# Reading an antibody interface on a YopX domain protein

A lone arginine follows an aspartate, a glutamate and an asparagine in one loop of our target, a YopX protein domain-containing protein from Calditrichota. The binder is an antibody Fv, numbered sequentially along its heavy and light chains. All structures and binding effects here are computed, and none has been measured.

Target sequence: MKHTFLYQEGVWKANGIFSDENRQDIEVNGQMDIRHVKNSWIAESFLEMQLKEPVQIMNRYQIDVPETEQPFLSWTALNMALGPTKGHFVVVGDTIFSLFQTSDGQRGSESFRKIDDQHYHNKGFLIENDKVVSCWEIGWKKNNAE

Starting design: VH: EVQLVESGGGLVKPGGSLKLSCTASGFDFRYFPFSWVRQTPEKRLEWVAFIRTRGKSKYYPDTVKGRFTISRDNAENTLYLQMSSLKSEDTAIYYCARANFLAMDYWGLGTTLTVSS VL: DIQMTQSPSSLSASLGGRVTITCKASQDVFKYLAWYQHKPGKGPRLLIHYASNLKPGIPSRFSGSGSGRDYSFSISNLEPEDVATYYCLQYLNFQSFGAGTKLELK

In silico complex, binder last:
């Protein structure tokens, strides 16, 4: 299985929902820009939660891609809502899994399941003190022009 | 309308303490991190504290670490800055700033702290 | 940790003119660079984020550019309301401001 999300440069549009302990089914939209540089992939996401005053979230992922093939890829990210985070991507068949931890000790997991070369379905959740505190479902669609 | 209103500034002697407040309205306070930023008499802007949405992660520059404590009460839509061991160098206008998109998009009008004997 | 060197410290320019202010970071800030306008008695006002993105509601005569360590901010068609002090901010790793640039009209 060859993946396109993260594995190819390009821009992906996001549309989905986010829920937490305070609110259910908040609409989320935005994009992620993926670039490949020497020994790293850089993914920058700009997402907006559609509240009365929209909440804008920006992530900058740095994914380490060593010269030798590895069973997983390590990454770090900056996120103002969650703080610095670190984690791993692991490919299993049609799905890219992620396990990660925030600087506050919250832990999360998400999946990016390939639908086709231009569409992925992303589900995730965040845990604190053995309780799920937030979850999301996001559709990612690759821009045709790049 | 987004509003941030600082209060609690005043005149304090060196070594004293003071607590600043910032009351927020017009948005869901729970979803935004906040900073305290001060403007010195020399017109420099200096970040002095940052707090994430849940109030557990707090960050400070070395110049104030151990002397200042940022906190938030999400039920009361209020941000605080507890300052102790105040020095003349802490004299400034203190601003409450809402963080958004990794930058600060709304600021209050500020509250003035003067540290003088 | 990240130092911002802003120049010039002051500017004097005519109405309708154009000015440019620069900031140099001590290391790459990957376009996590914002520009603020500050007037006495008011809080700072965000003009530009991510090096070049104009905040909604800010006039297009304000602009920003740059990458890596080197960033520029310009005001065209200067108006009396543009008299203010301007600051850059890096926000890649916490927050560091430039020293500021005071803009005056001739």
């Amino acid at each position: 299985m060859k993946h396109t999300f993260l594995y190819q440069e390009g821009v992906w549009k996001a549309n989905g929902i986010f829920s937490d302990e305070n609110r259910q089914d908040i609409e989320v939209n935005g994009q992620m820009d993926i670039r490949h540089v020497k020994n790293s992939w850089i993914a920058e996401s700009f997402l907006e939660m559609q509240l009365k005053e929209p909440v804008q979230i920006m992530n900058r992922y740095q994914i380490d891609v060593p010269e030798t093939e590895q069973p997983f890829l390590s990454w770090t990210a900056l996120n103002m809502a969650l703080g610095p985070t670190k984690g791993h991507f692991v490919v299993v068949g049609d799905t890219i899994f992620s396990l990660f931890q925030t600087s506050d000790g919250q832990r999360g997991s998400e999946s990016f399941r390939k639908i086709d070369d231009q569409h992925y379905h992303n589900k995730g959740f965040l845990i604190e003190n053995d309780k799920v505190v937030s979850c999301w479902e996001i559709g990612w669609k690759k821009n045709n022009a790049e | 309308e987004v509003q941030l209103v600082e209060s609690g500034g005043g005149l304090v002697k060196p070594g004293g303490s003071l607590k600043l407040s910032c009351t927020a309205s017009g948005f869901d306070f729970r979803y935004f991190p906040f900073s305290w930023v001060r403007q010195t008499p020399e017109k420099r802007l200096e970040w002095v504290a940052f707090i994430r949405t849940r109030g557990k992660s707090k960050y400070y520059p070395d110049t104030v670490k151990g002397r200042f404590t940022i906190s938030r009460d999400n039920a009361e839509n209020t941000l605080y800055l507890q300052m102790s061991s105040l020095k003349s160098e802490d004299t400034a206008i203190y601003y409450c700033a809402r963080a958004n998109f990794l930058a600060m998009d709304y600021w209050g009008l500020g509250t003035t702290l003067t540290v003088s004997s | 940790d990240i130092q911002m060197t802003q120049s010039p410290s002051s500017l004097s320019a005519s109405l309708g003119g154009r000015v440019t202010i620069t900031c140099k970071a001590s290391q790459d800030v990957f376009k996590y660079l914002a520009w603020y306008q500050h007037k006495p008695g008011k809080g700072p006002r965000l003009l530009i984020h991510y090096a070049s993105n104009l905040k909604p509601g800010i006039p297009s005569r304000f602009s920003g550019s740059g990458s890596g360590r080197d960033y520029s901010f310009s005001i065209s068609n200067l108006e009396p309301e543009d008299v203010a002090t301007y600051y850059c901010l890096q926000y890649l790793n916490f927050q560091s401001f430039g020293a500021g640039t005071k803009l005056e009209l001739k």

Each mutant is made from, and compared with, the parent sequence, meaning the best design so far. Mutations carry forward only where stated.

## Heavy D28S

Heavy D28, in CDR-H1, forms a salt bridge with target R23. Would you expect D28S to destabilise the complex?

Yes, the predicted loss is large. Serine finds no lasting partner, and neighbouring heavy R30 trades target N22 for D20. The acid probably anchors this loop by offsetting the positive charge of nearby arginines.

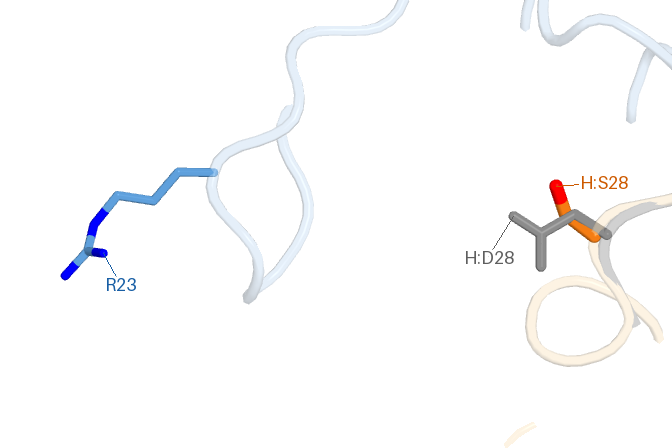
Heavy D28S beside target R23, with the old side chain gray, the new one orange and target residues blue. Each close-up shows one of several predicted models, with close polar atoms joined by dashes; the description keeps to bonds found in a majority of the models.

## Heavy R54I

Heavy R54, in CDR-H2, pairs with target E21 and E128. Is R54I a gain, a loss or neutral for binding?

A large predicted loss. Isoleucine only grazes target L82, Q106 and L126, and the heavy D28 salt bridge also disappears. This acidic patch seems to need a long, positive side chain.

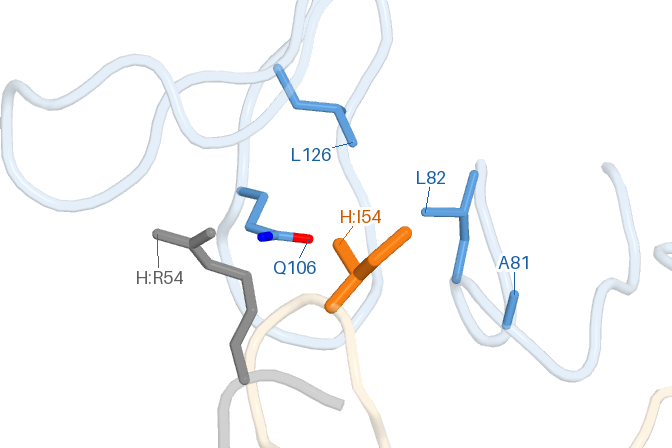
Heavy R54I near target L82, Q106 and L126, with the old binder laid onto the new pose.

## Heavy Y31P + heavy S57N

Heavy Y31, in CDR-H1, hydrogen-bonds to target D20 and rests against R23, M49, L51 and V55. Heavy S57, in CDR-H2, hydrogen-bonds to target D104. Does Y31P + S57N raise, lower or preserve binding?

It sharply lowers predicted binding, leaving no reliable placement on the target. Proline lacks tyrosine's reach and hydroxyl, a plausible cause, though S57N may contribute.

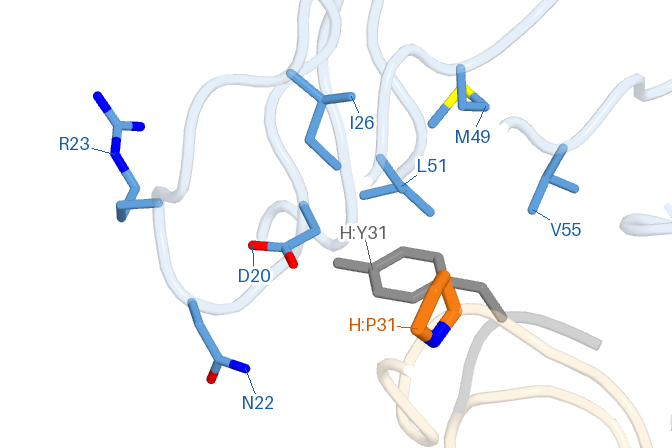
Heavy Y31P with target D20, R23, M49, L51 and V55.

## Heavy Y31Q + light L92I

Heavy Y31 lies between polar and greasy target residues, while light L92, in CDR-L3, touches target L78. Does Y31Q + L92I damage binding?

It does, severely, in the prediction, and the docking becomes uncertain. Glutamine can hydrogen-bond but offers no broad ring, which may matter more than reshaping a leucine. Neither mutation is tested alone.

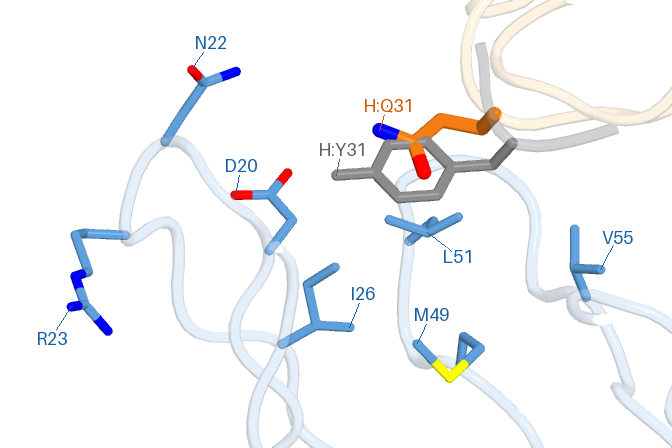
Heavy Y31Q with target D20, R23, M49, L51 and V55.

## Heavy R54H + light Y50S

Heavy R54 bridges target E21 and E128. Light Y50, in CDR-L2, hydrogen-bonds to target E44 and covers F46 and M58. Does R54H + Y50S weaken or strengthen binding?

It greatly weakens modelled binding, and no dependable arrangement emerges. Histidine is short and mostly uncharged, while serine gives up an aromatic surface, so either could be responsible.

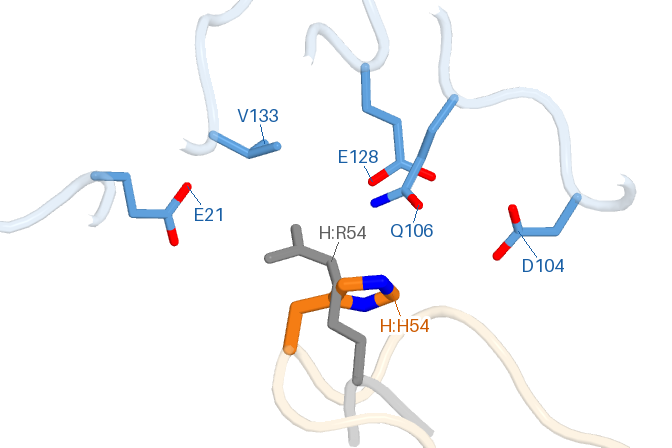
Heavy R54H with target E21, D104 and E128.

## Light N53K + light Y91F

Neither light N53, in CDR-L2, nor light Y91, in CDR-L3, has a persistent target contact. Is N53K + Y91F likely to make the binder stickier?

No, it is predicted to be far less sticky. Light K53 stays unengaged, light F91 meets target M80, and light Y32 loses its hydrogen bond to target E44. These shifts do not clearly explain so large a drop.

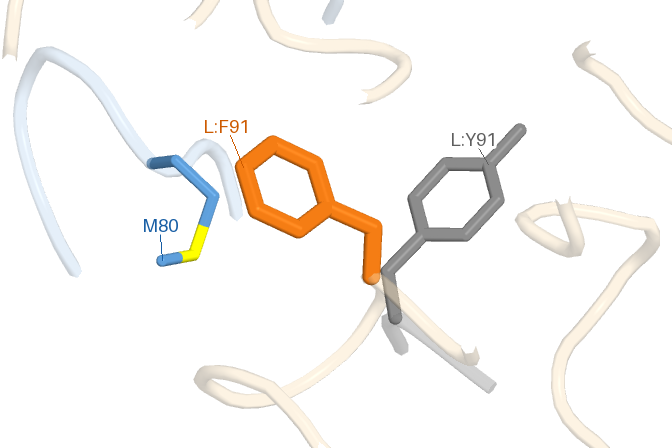
Light Y91F beside target M80.

## Heavy R52K + heavy A99V

Heavy R52, in CDR-H2, lies against target L82 and G83, and heavy A99, in CDR-H3, skims target M80. Would you expect R52K + A99V to destabilise the complex?

No, the complex is predicted to be more stable, and this mutant becomes the parent sequence. Lysine keeps the L82 contact, hydrogen-bonds to its backbone and forms a salt bridge with target D104. Valine has no regular partner, but adjacent heavy N100 gains hydrogen bonds to target P54 and Q56. Better lysine placement, a subtly reshaped CDR-H3, or both could account for the gain.

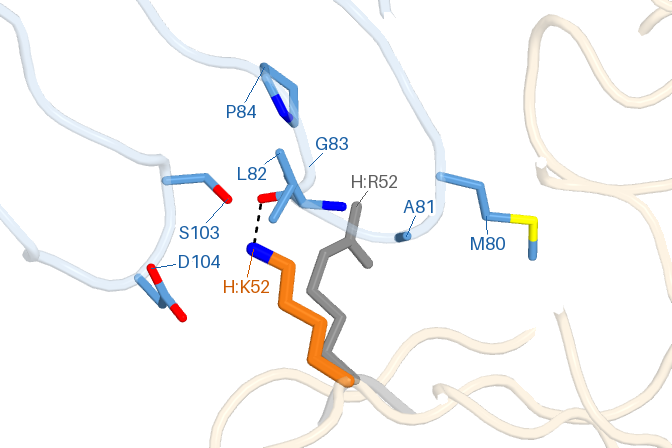
Heavy R52K with target L82, G83 and D104.

## Heavy K52R + heavy L102R

Heavy K52 engages target L82 and D104, while heavy L102, in CDR-H3, touches target M58 and N79. Is K52R + L102R a gain, a loss or neutral?

A large computed loss. Heavy R52 reaches target D104, Q106 and E128, and heavy R102 lies along target M80 to G83. However, the binder shifts, and heavy V2, F27 and D28 lose their hold on target E53 and R23. Accommodating the arginines apparently costs more than their new contacts repay.

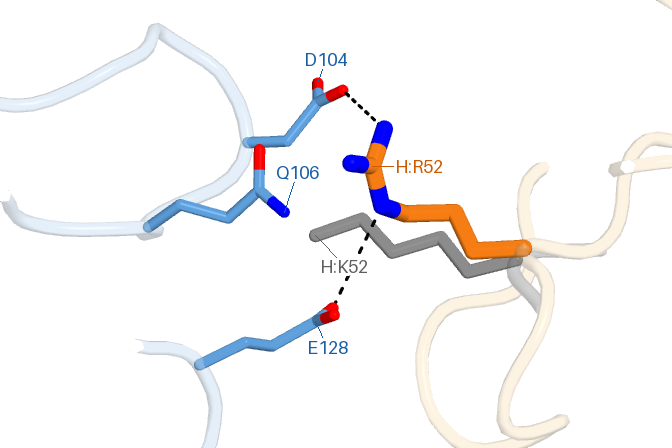
Heavy K52R with target D104, Q106 and E128, the old binder laid onto the new pose.

## Heavy K52G + light F30Y

Heavy K52 holds target L82 and D104, and light F30, in CDR-L1, leans on target R60. Does K52G + F30Y raise, lower or preserve binding?

It lowers predicted binding steeply, with no trustworthy docking. Glycine removes both charge and side-chain packing, making it the likelier cause, although this pair alone cannot settle that.

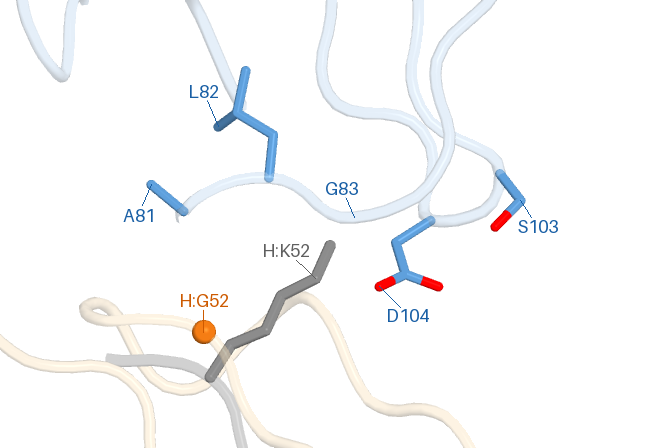
Heavy K52G with target L82, G83 and D104.

## Light F30Y

Now the ring of light F30, against target R60, changes alone. Does F30Y damage binding?

It doesn't; predicted binding is about level. Tyrosine keeps the R60 contact, which points to K52G as the trouble in the previous mutant.

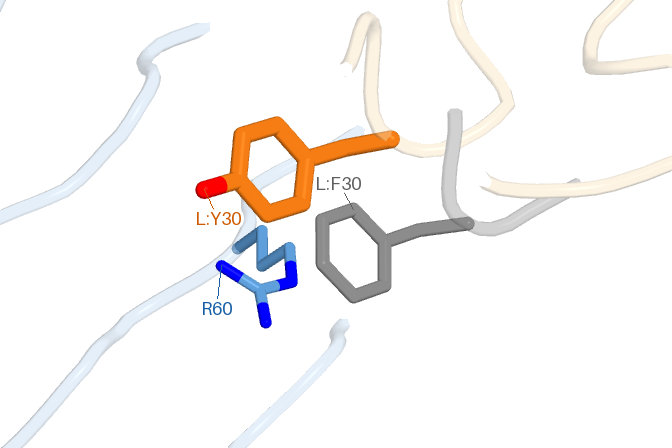
Light F30Y beside target R60.

## Light F30L

Light F30 presents an aromatic face to target R60. Does F30L weaken or strengthen binding?

Neither; modelled binding stays roughly steady. Leucine also rests on R60, suggesting that hydrophobic bulk suffices without a ring.

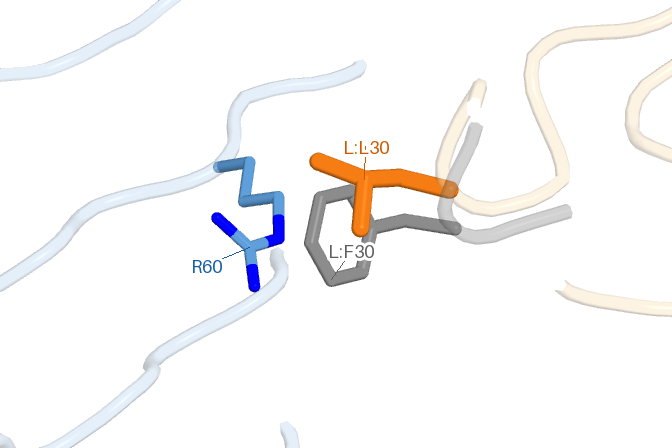
Light F30L beside target R60.

## Heavy L102G

Heavy L102 sits against target M58 and N79. Is L102G likely to make the binder stickier?

Yes, it is predicted to be stickier, and the mutation joins the parent sequence. Glycine merely brushes target M80, and heavy F101 loses target F46, so contacts do not explain the gain. Removing bulk may relieve crowding or let CDR-H3 settle, which would also fit the poor showing of the mutant carrying arginine here.

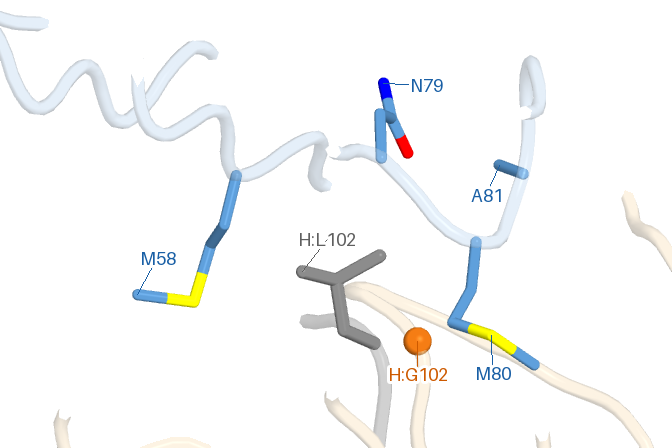
Heavy L102G with target M58, N79 and M80.

## Heavy S57L + light F94G

Heavy S57 hydrogen-bonds to target D104, while light F94, in CDR-L3, has no consistent partner. Would you expect S57L + F94G to destabilise the complex?

No, predicted stability is about the same. Leucine lies against target L82 and D104, perhaps making up for the missing hydrogen bond, and glycine remains unengaged.

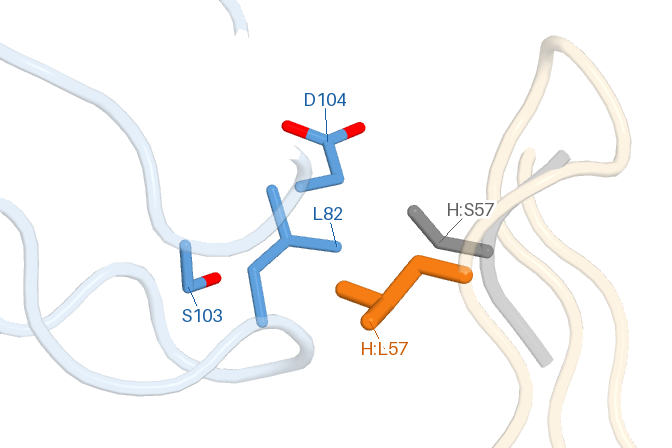
Heavy S57L with target L82, S103 and D104.

## Heavy K56R

Heavy K56, in CDR-H2, forms a salt bridge with target E128. Is K56R a gain, a loss or neutral?

Essentially neutral in the prediction. Arginine keeps the bridge, so either positive side chain appears to serve.

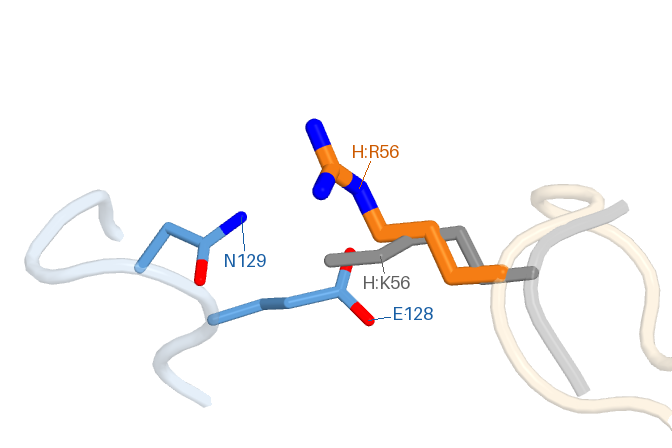
Heavy K56R with target E128 and N129.

## Heavy Y31R + light F30D

Heavy Y31 hydrogen-bonds to target D20 and nestles among R23, I26, M49 and L51. Light F30 touches target R60. Does Y31R + F30D raise, lower or preserve binding?

It lowers predicted binding heavily, and the binder's position becomes uncertain. Arginine would bring charge among greasy residues and near target R23, while aspartate strips hydrophobic cover from R60. Either might do the harm.

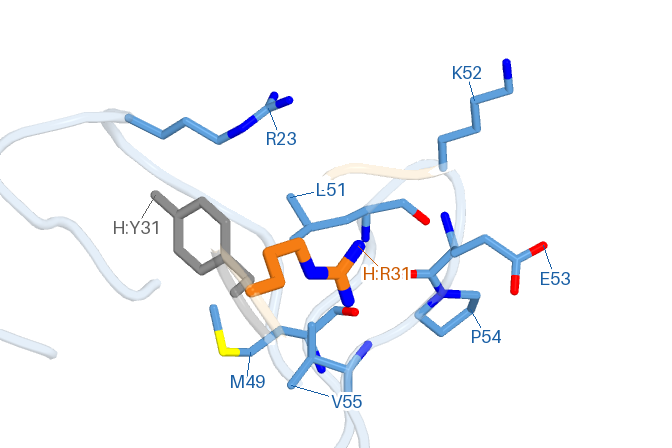
Heavy Y31R with target R23, M49, L51 and V55, the mutant laid onto the earlier design's pose.

## Heavy F27L + heavy Y59G

Heavy F27, in CDR-H1, contacts target E53, and heavy Y59, in CDR-H2, just reaches target S103. Does F27L + Y59G damage binding?

It does; computed binding suffers badly. Leucine still touches E53 and glycine grazes target L82, so the contacts offer little explanation. One or both rings may support the antibody's own loops.

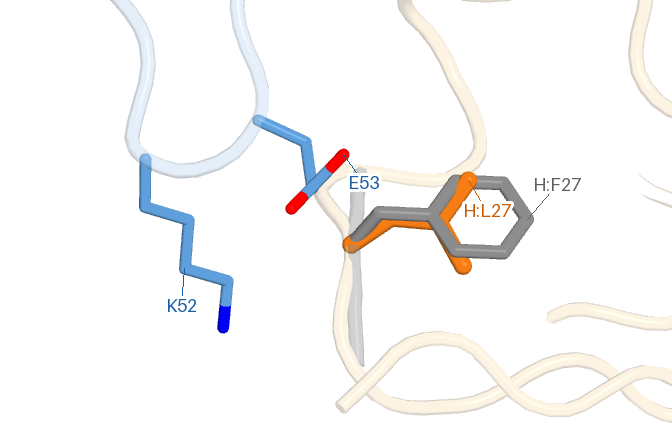
Heavy F27L with target K52 and E53.

## Light N93S

Light N93, in CDR-L3, makes no sustained target contact. Does N93S weaken or strengthen binding?

Neither; predicted binding hardly moves. Serine is equally unengaged, as one might expect of a mild polar swap.

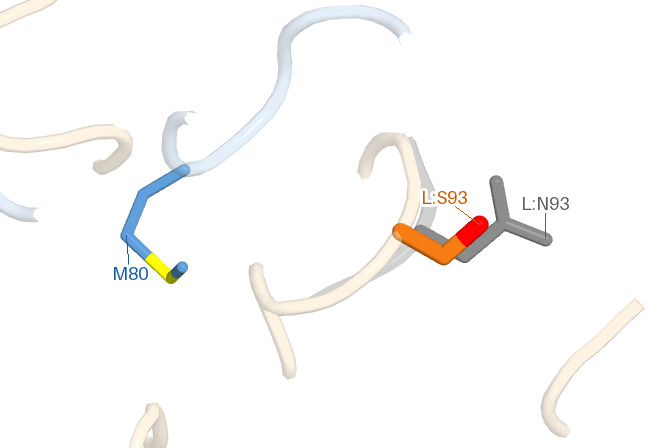
Light N93S near target M80.

## What this target wants

The best design carries heavy R52K + A99V + L102G. Its predicted binding is far better than that of the start, and its interface is modelled with confidence.

Final design: VH: EVQLVESGGGLVKPGGSLKLSCTASGFDFRYFPFSWVRQTPEKRLEWVAFIKTRGKSKYYPDTVKGRFTISRDNAENTLYLQMSSLKSEDTAIYYCARVNFGAMDYWGLGTTLTVSS VL: DIQMTQSPSSLSASLGGRVTITCKASQDVFKYLAWYQHKPGKGPRLLIHYASNLKPGIPSRFSGSGSGRDYSFSISNLEPEDVATYYCLQYLNFQSFGAGTKLELK

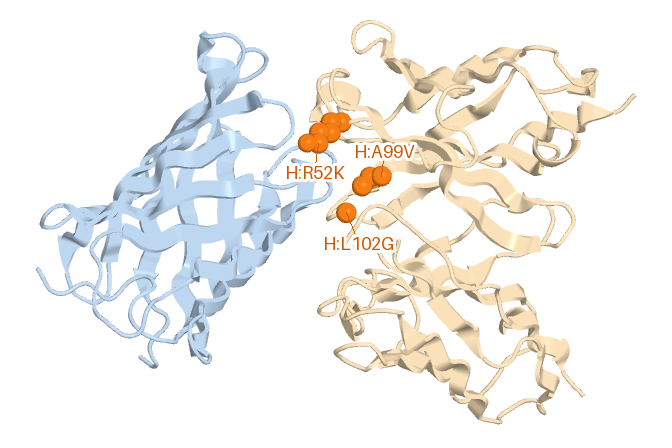
The final complex, with the target pale blue, the binder pale orange and side chains that differ from the start as orange spheres.

The predictions favor matched charges on the heavy chain: an acid at 28 for target R23, arginine at 54 for E21 and E128, and lysine or arginine at 56 for E128. They also favor lysine at heavy 52, facing target D104, though its benefit is never separated from that of valine at heavy 99. Tyrosine at heavy 31 suits the mixed surface of target D20, M49 and L51; every replacement fares badly, always alongside another mutation.

In CDR-H3, the favored design has heavy R98 paired with target E53, heavy N100 and F101 along target Q56 and M58, and glycine at heavy 102. Light Y32, Y50 and L92 cover target M58, R60 and L78. Light 30 accepts phenylalanine, tyrosine or leucine, and heavy 57 and light 93 and 94 show some freedom.

The predictions argue against removing the paired charges, putting bulk at heavy 102, or stripping aromatic rings merely because they make little contact with the target.